The target was the UPF0122 protein GX299_10675.

Target sequence: MDDILELTLLYDFYGELLTQKQKLVYEMYYQNDLSLSEIGQELSVSRQAVRDQLKRTEGILYGYEQKLQLVSRFLQQQRAVRQMKHMIEELEKQYSLSEEGIAALEKIKGIADEILE

Starting antibody Fv, numbered sequentially along each chain: VH: EVQLLESGGGLVQPGGSLRLSCAASGFTFSSYAMSWVRQAPGKGLEWVSSIRKDGSSTYYADSVKGRFTISRDNSKNTLYLQMNSLRAEDTAVYYCARDLESERRVRIVFTVWGQGTTVTVSS VL: QAVLTQPASLSASPGASASLTCTLRSGINVRAYRIYWYQQKPGSPPQYLLRYVTDSSKQQGSGVPSRFSGSKDASANAGILLISGLQSEDEADYYCMIGNNYEAVFGGGTKLTVL

Predicted complex (target, then binder):
Amino acid sequence: MDDILELTLLYDFYGELLTQKQKLVYEMYYQNDLSLSEIGQELSVSRQAVRDQLKRTEGILYGYEQKLQLVSRFLQQQRAVRQMKHMIEELEKQYSLSEEGIAALEKIKGIADEILE
Amino acid sequence: EVQLLESGGGLVQPGGSLRLSCAASGFTFSSYAMSWVRQAPGKGLEWVSSIRKDGSSTYYADSVKGRFTISRDNSKNTLYLQMNSLRAEDTAVYYCARDLESERRVRIVFTVWGQGTTVTVSS
Amino acid sequence: QAVLTQPASLSASPGASASLTCTLRSGINVRAYRIYWYQQKPGSPPQYLLRYVTDSSKQQGSGVPSRFSGSKDASANAGILLISGLQSEDEADYYCMIGNNYEAVFGGGTKLTVL
């Protein structure tokens, strides 16, 4: 998994447990791609202080995930649903299905797409 | 001179498909993220999709997820947008735009724009 | 509530200044974003004007005159595009834009008329 994508998911699940300052700095850096220098200027702190705060915030987020595993469970469910969709597509290729059978499988794929949103 | 040239627009019925192309020249295409931005007649700008410089990640607006697929061929300096299950609300001028990329993500900037290609979805 | 709100139109006299606002909805903070501005003339693609983050982190687009400048008004939760010394060629549509979580969001645009 992309480390940036993983951190985004950690923040989506656990970000509300952070302080307002931690949320702001995390959003500035990881979500909005501001540089450490830009963040430091906005907050009147050094570039290194921003780096240090980000490292502490990352440690806190990973600590929550280590105990709660909400991101891991979400990703596992996403992978399972994608695999089910793929299997349906392979069934459609391998077998001559009735028009009703194809319509039923398309409905199931629609439900899978709603879950994957 | 940096250029982006879109093609593949046209008239299509609802439910139809089109594939847009964007030919890039005058810069190292493989060093830049790329995006599609559209504009409905008389309306504002709407971001559609972005792709990282190596094609490793793709991003879509909610309005097009599951119907549109962005891709690129760095050997041909070309960006693509496959549009399926087209709807009347997809009617727009589609612009190809050059973006920047940081190690973290596509840095959505749209520093260079093409001239656009018109897609009309009409019964 | 739209993510970015721009007034639909604005008029100003030649030689005057126009201040175009781009207000972020409640729940997101202008301090946390790069604010991008684009100009679009009828029949033409948009052109990148500038971005603003802080006074020491801003960028003018290539060939964009210095009379175009960006700022933020934190109390109004808004990005600002200031155009001073207005000229007739400044009559155009102006869009603000922010990026968030791999997405881009444009404002609805402001039509600037120079009378």

All structures and effects on binding described here were computed, not measured, and may be mistaken.

The first step, light-chain S56N in CDR-L2, left predicted binding essentially unchanged. The serine had formed a hydrogen bond with target Q41, whereas the asparagine simply rested against it. Heavy-chain R104 also lost its hydrogen bond to the backbone of target L34. Neither bond appeared decisive, and the starting design remained the current lead.

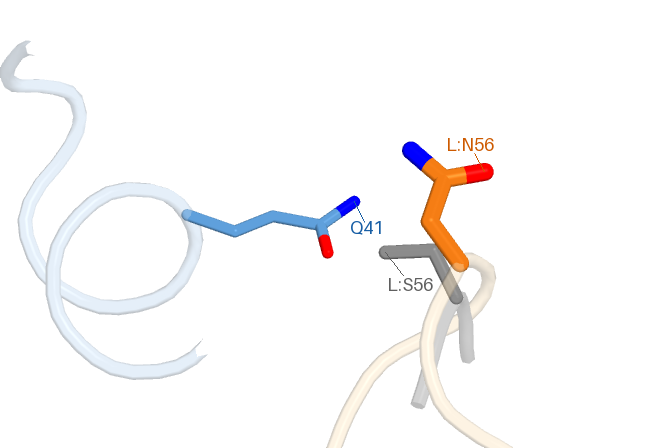
Light-chain S56N beside target Q41, with the old side chain in gray, the new one in orange and the target in blue. In every panel, a dashed line is a polar contact in that particular model; the text counts only contacts that most of the models share.

Light-chain Y102R, in CDR-L3, brought a predicted gain. The tyrosine had only grazed target I4 and T8, while the arginine formed a salt bridge with D12, on a target helix. A long, positively charged side chain probably suited this position because it could reach an acidic group that the ring had left unused. The swap was carried forward, although the bond from heavy-chain R104 to the target L34 backbone was absent here too.

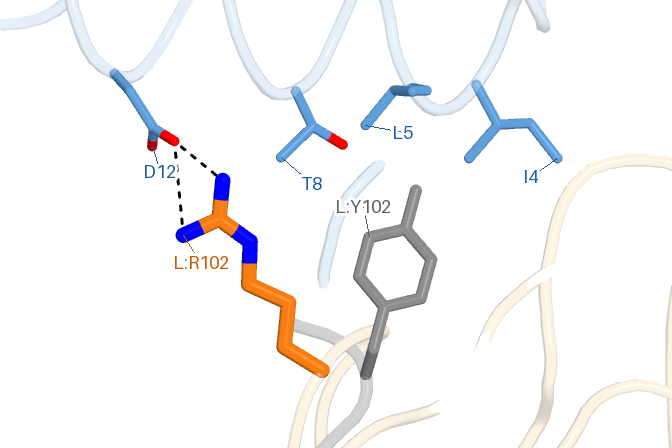
Light-chain Y102R with target I4, L5, T8 and D12.

With light-chain R34K in CDR-L1, the modelled interaction got stronger. Both side chains lay against target L34 and hydrogen-bonded to the backbone of target D33. The arginine, however, had made its salt bridge with target E38, whereas the lysine paired with D33 and settled against it. The shorter side chain may have placed the same charge more favorably on this target loop. The lysine became part of the current lead.

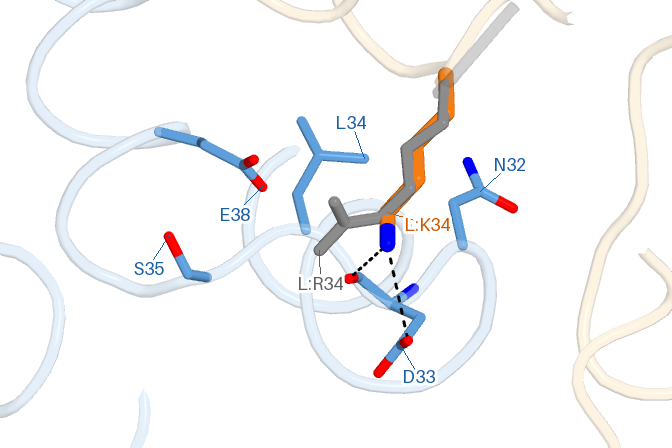
Light-chain R34K with target N32, D33, L34, S35 and E38.

The next step placed V53P in light-chain CDR-L2, and the modelled interface deteriorated. Proline kept the valine's contacts with target L34 and E38, but its surroundings changed. Light-chain T54 lost its hold on target Q41, light-chain K34 moved its salt bridge from target D33 to E38, and light-chain D55 gained hydrogen bonds to target S35 and E38. Proline restricts the backbone and may have reshaped the loop at a cost that the new bonds did not repay. Valine was retained.

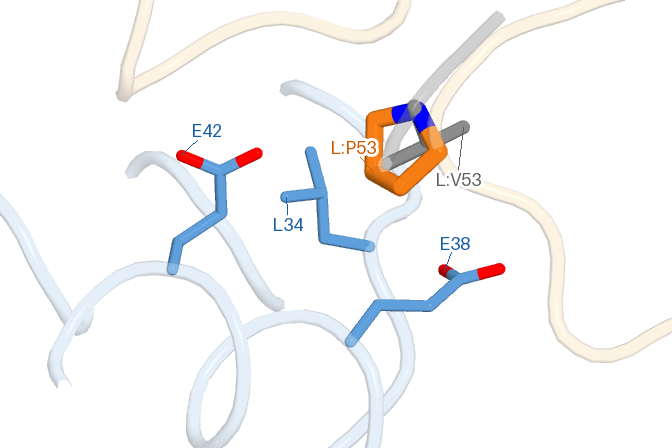
Light-chain V53P with target L34, E38 and E42.

Heavy-chain I108Y, in CDR-H3, gave a design expected to be a stronger binder. Neither isoleucine nor tyrosine touched the target consistently, but nearby heavy-chain R105 acquired hydrogen bonds to the backbone of target Q31 and N32. The benefit was therefore probably indirect, perhaps arising from the larger ring supporting a favorable shape of the loop. This variant became the current lead.

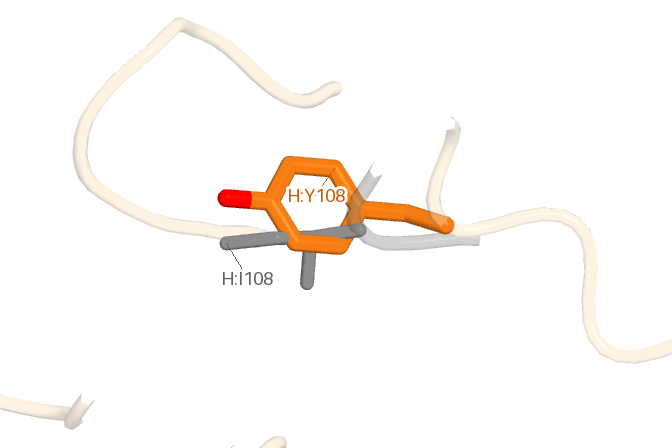
Heavy-chain I108Y, with no target residue close enough to be drawn.

At the adjacent position, heavy-chain R107N produced neither a predicted gain nor a loss. The arginine's salt bridge with target D33 gave way to a glancing contact from the shorter, neutral asparagine. Because heavy-chain R104 and light-chain K34 also paired with D33, a further positive charge there may have added little. The swap was not adopted.

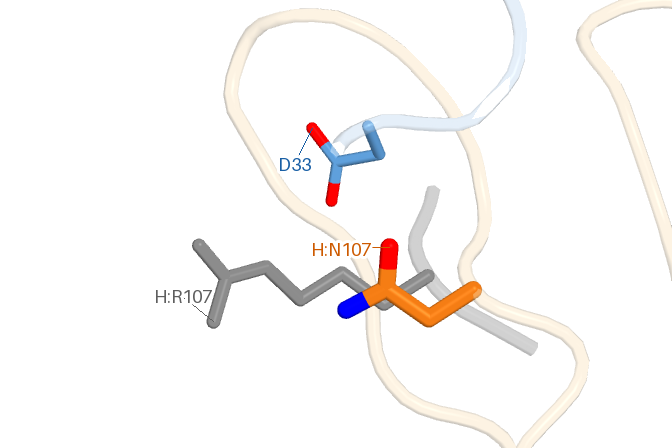
Heavy-chain R107N beside target D33.

Predicted binding was weaker after light-chain Y33S in CDR-L1. The tyrosine had lain against target N32, but the small serine gave up that contact and merely brushed target L34. Farther away, light-chain T54 lost its close fit with target Q41 and E42, and the light-chain framework residue K72 lost its salt bridge to E42. The ring thus seemed both to supply contact surface and to help seat the light chain, and it stayed in the current lead.

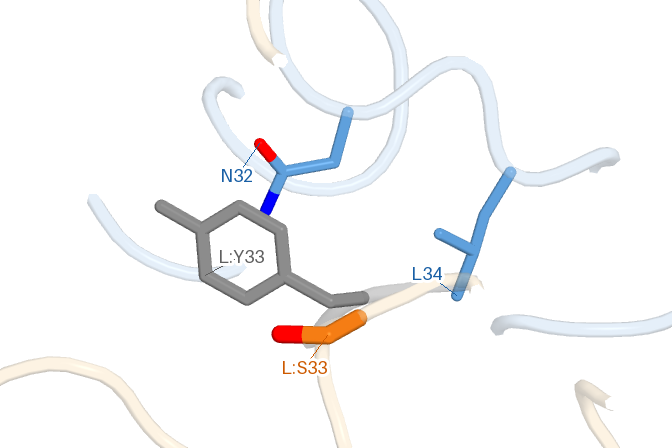
Light-chain Y33S with target N32 and L34.

Light-chain V53N, in CDR-L2, caused a large predicted loss. Where valine had fitted against target L34 and E38, asparagine hardly met either. Light-chain T54 drew away from target E42, and light-chain K34 lost its close fit with target D33 while gaining a salt bridge to E38. In the heavy chain, R107 came to rest against target D33 and R105 lost its bond to the target N32 backbone. A polar amide was probably a poor partner for a leucine and the hydrocarbon portion of a glutamate. The swap was discarded.

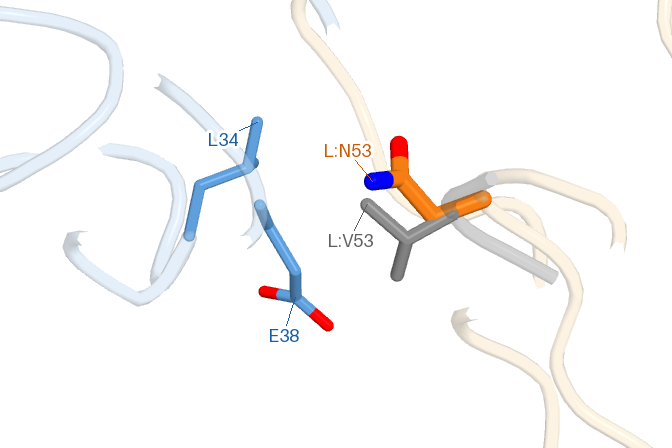
Light-chain V53N with target L34 and E38.

The modelled interaction got weaker with light-chain N101L in CDR-L3. The hydrogen bond between this residue's backbone and that of target Q31 survived, but the leucine leaned on target T8, whereas the asparagine had leaned on Q31. Heavy-chain R104 exchanged contact with target Y30 for I4, and hydrogen bonds from heavy-chain S102 to target D33 and from heavy-chain R105 to the target N32 backbone disappeared. The new contacts apparently did not make up for the loosening around Y30 and Q31, and asparagine was kept.

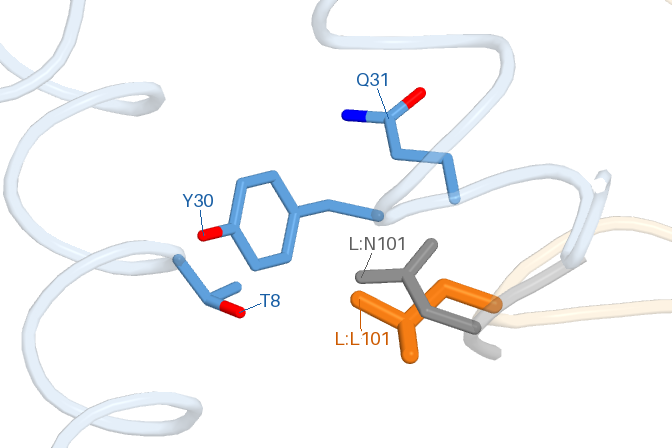
Light-chain N101L with target T8, Y30 and Q31.

Heavy-chain R104W, in CDR-H3, was expected to bind about as well as the current lead. In that design, the arginine hydrogen-bonded to the backbone of target Y29 and L34, lay along target Y29 and Y30, and formed a salt bridge with target D33. Tryptophan instead covered target I4 and Y29. Heavy-chain S102 and R105 lost their respective bonds to target D33 and N32, while heavy-chain R107 settled against D33. Added nonpolar contact may have offset the polar losses, but the swap was not carried forward.

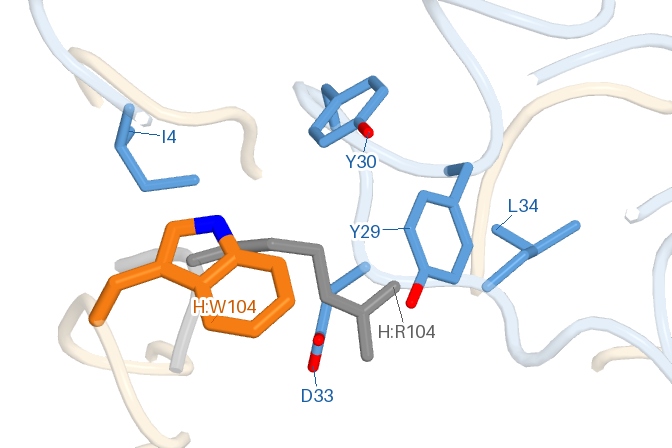
Heavy-chain R104W with target I4, Y29, Y30, D33 and L34.

After heavy-chain T58G in CDR-H2, the modelled interaction was about as strong as before. Neither residue made lasting contact with the target, and the only difference elsewhere was that heavy-chain R105 rested against target N32. The threonine side chain seemed to contribute little, and the current lead stood.

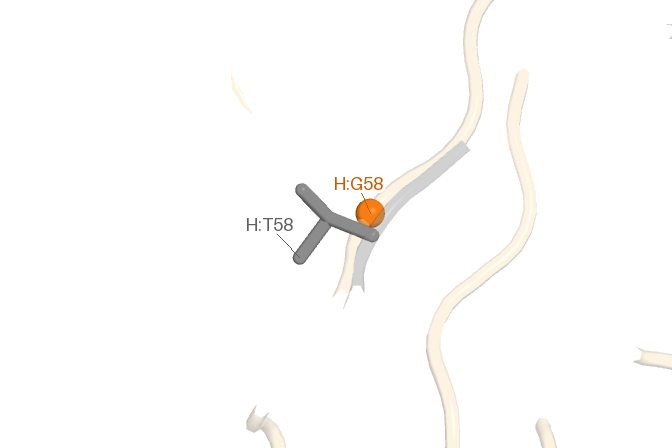
Heavy-chain T58G, with no target residue near enough to be shown.

Heavy-chain R104F, in CDR-H3, made no appreciable difference to predicted binding. Phenylalanine preserved the contacts with target Y29 and Y30 and added target I4, but could not reproduce the arginine's salt bridge or hydrogen bonds. As with tryptophan, heavy-chain S102 and R105 lost their bonds to target D33 and N32. Together, the aromatic swaps suggested that this site could be served comparably by a charge directed at D33 or by a ring reaching I4. Arginine remained in place.

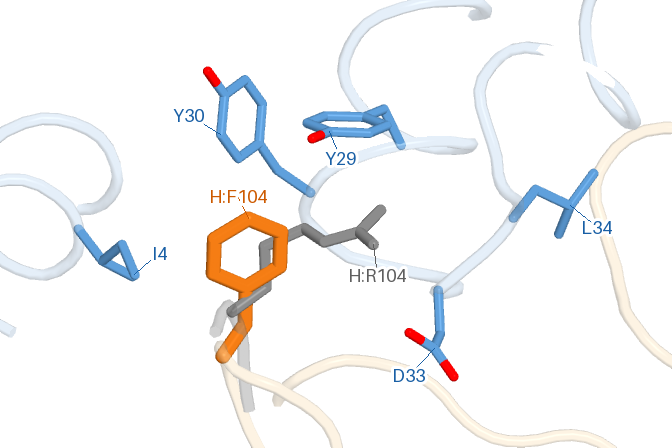
Heavy-chain R104F with target I4, Y29, Y30, D33 and L34.

Light-chain V53R, in CDR-L2, was expected to be a much weaker binder. No reliable arrangement of the complex emerged, so the arginine's contacts could not be compared with the valine's fit against target L34 and E38. Although E38 offered an opposite charge, the site may have had no room for so long and polar a side chain. The swap was set aside.

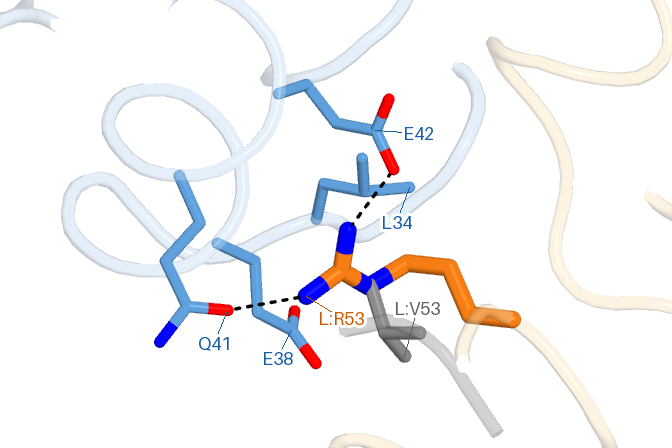
Light-chain V53R with target L34, E38, Q41 and E42.

With light-chain N100L in CDR-L3, the modelled interface deteriorated sharply. The asparagine had sat against target Q31, whereas the leucine found no stable partner. Neighboring light-chain N101 also lost both its close contact and its backbone hydrogen bond with Q31. The asparagine at position 100 probably helped hold this part of the loop against the target, and it was retained.

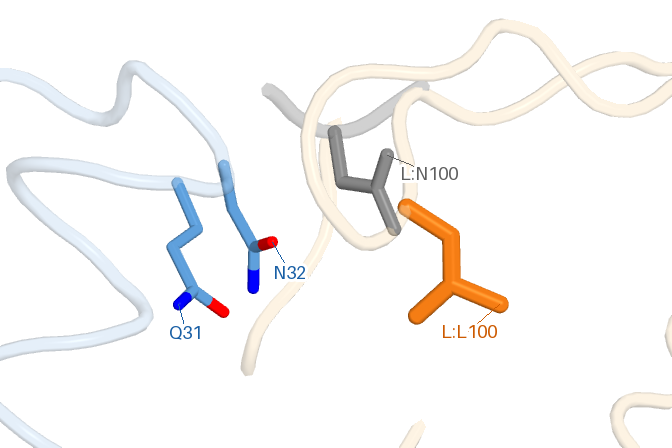
Light-chain N100L with target Q31 and N32.

The best design overall combined light-chain Y102R and R34K with heavy-chain I108Y. Its predicted binding was much stronger than that of the starting design, although confidence in the modelled interface was moderate.

Final sequence: VH: EVQLLESGGGLVQPGGSLRLSCAASGFTFSSYAMSWVRQAPGKGLEWVSSIRKDGSSTYYADSVKGRFTISRDNSKNTLYLQMNSLRAEDTAVYYCARDLESERRVRYVFTVWGQGTTVTVSS VL: QAVLTQPASLSASPGASASLTCTLRSGINVRAYKIYWYQQKPGSPPQYLLRYVTDSSKQQGSGVPSRFSGSKDASANAGILLISGLQSEDEADYYCMIGNNREAVFGGGTKLTVL

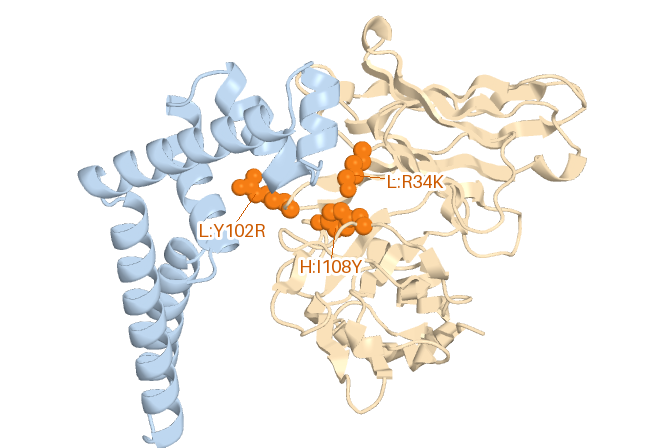
The final complex, with the target in pale blue, the binder in pale orange and the side chains that differ from the start as orange spheres.

Overall, the predictions favored a binder whose light chain fitted closely along target Q31 to L34 and the helical residues E38, Q41 and E42. In that chain, they preferred arginine at 102 for target D12, lysine at 34 for target D33, tyrosine at 33 against target N32, asparagines at 100 and 101 against target Q31, and a compact, nonpolar valine at 53 against target L34 and E38. In the heavy chain, they favored tyrosine at 108, apparently as loop support, while accepting arginine or an aromatic ring at 104 and the loss of charge at 107. The changes they disfavored all lay in the light chain: proline and especially asparagine or arginine at 53, a small serine at 33, and leucine in place of either asparagine facing target Q31.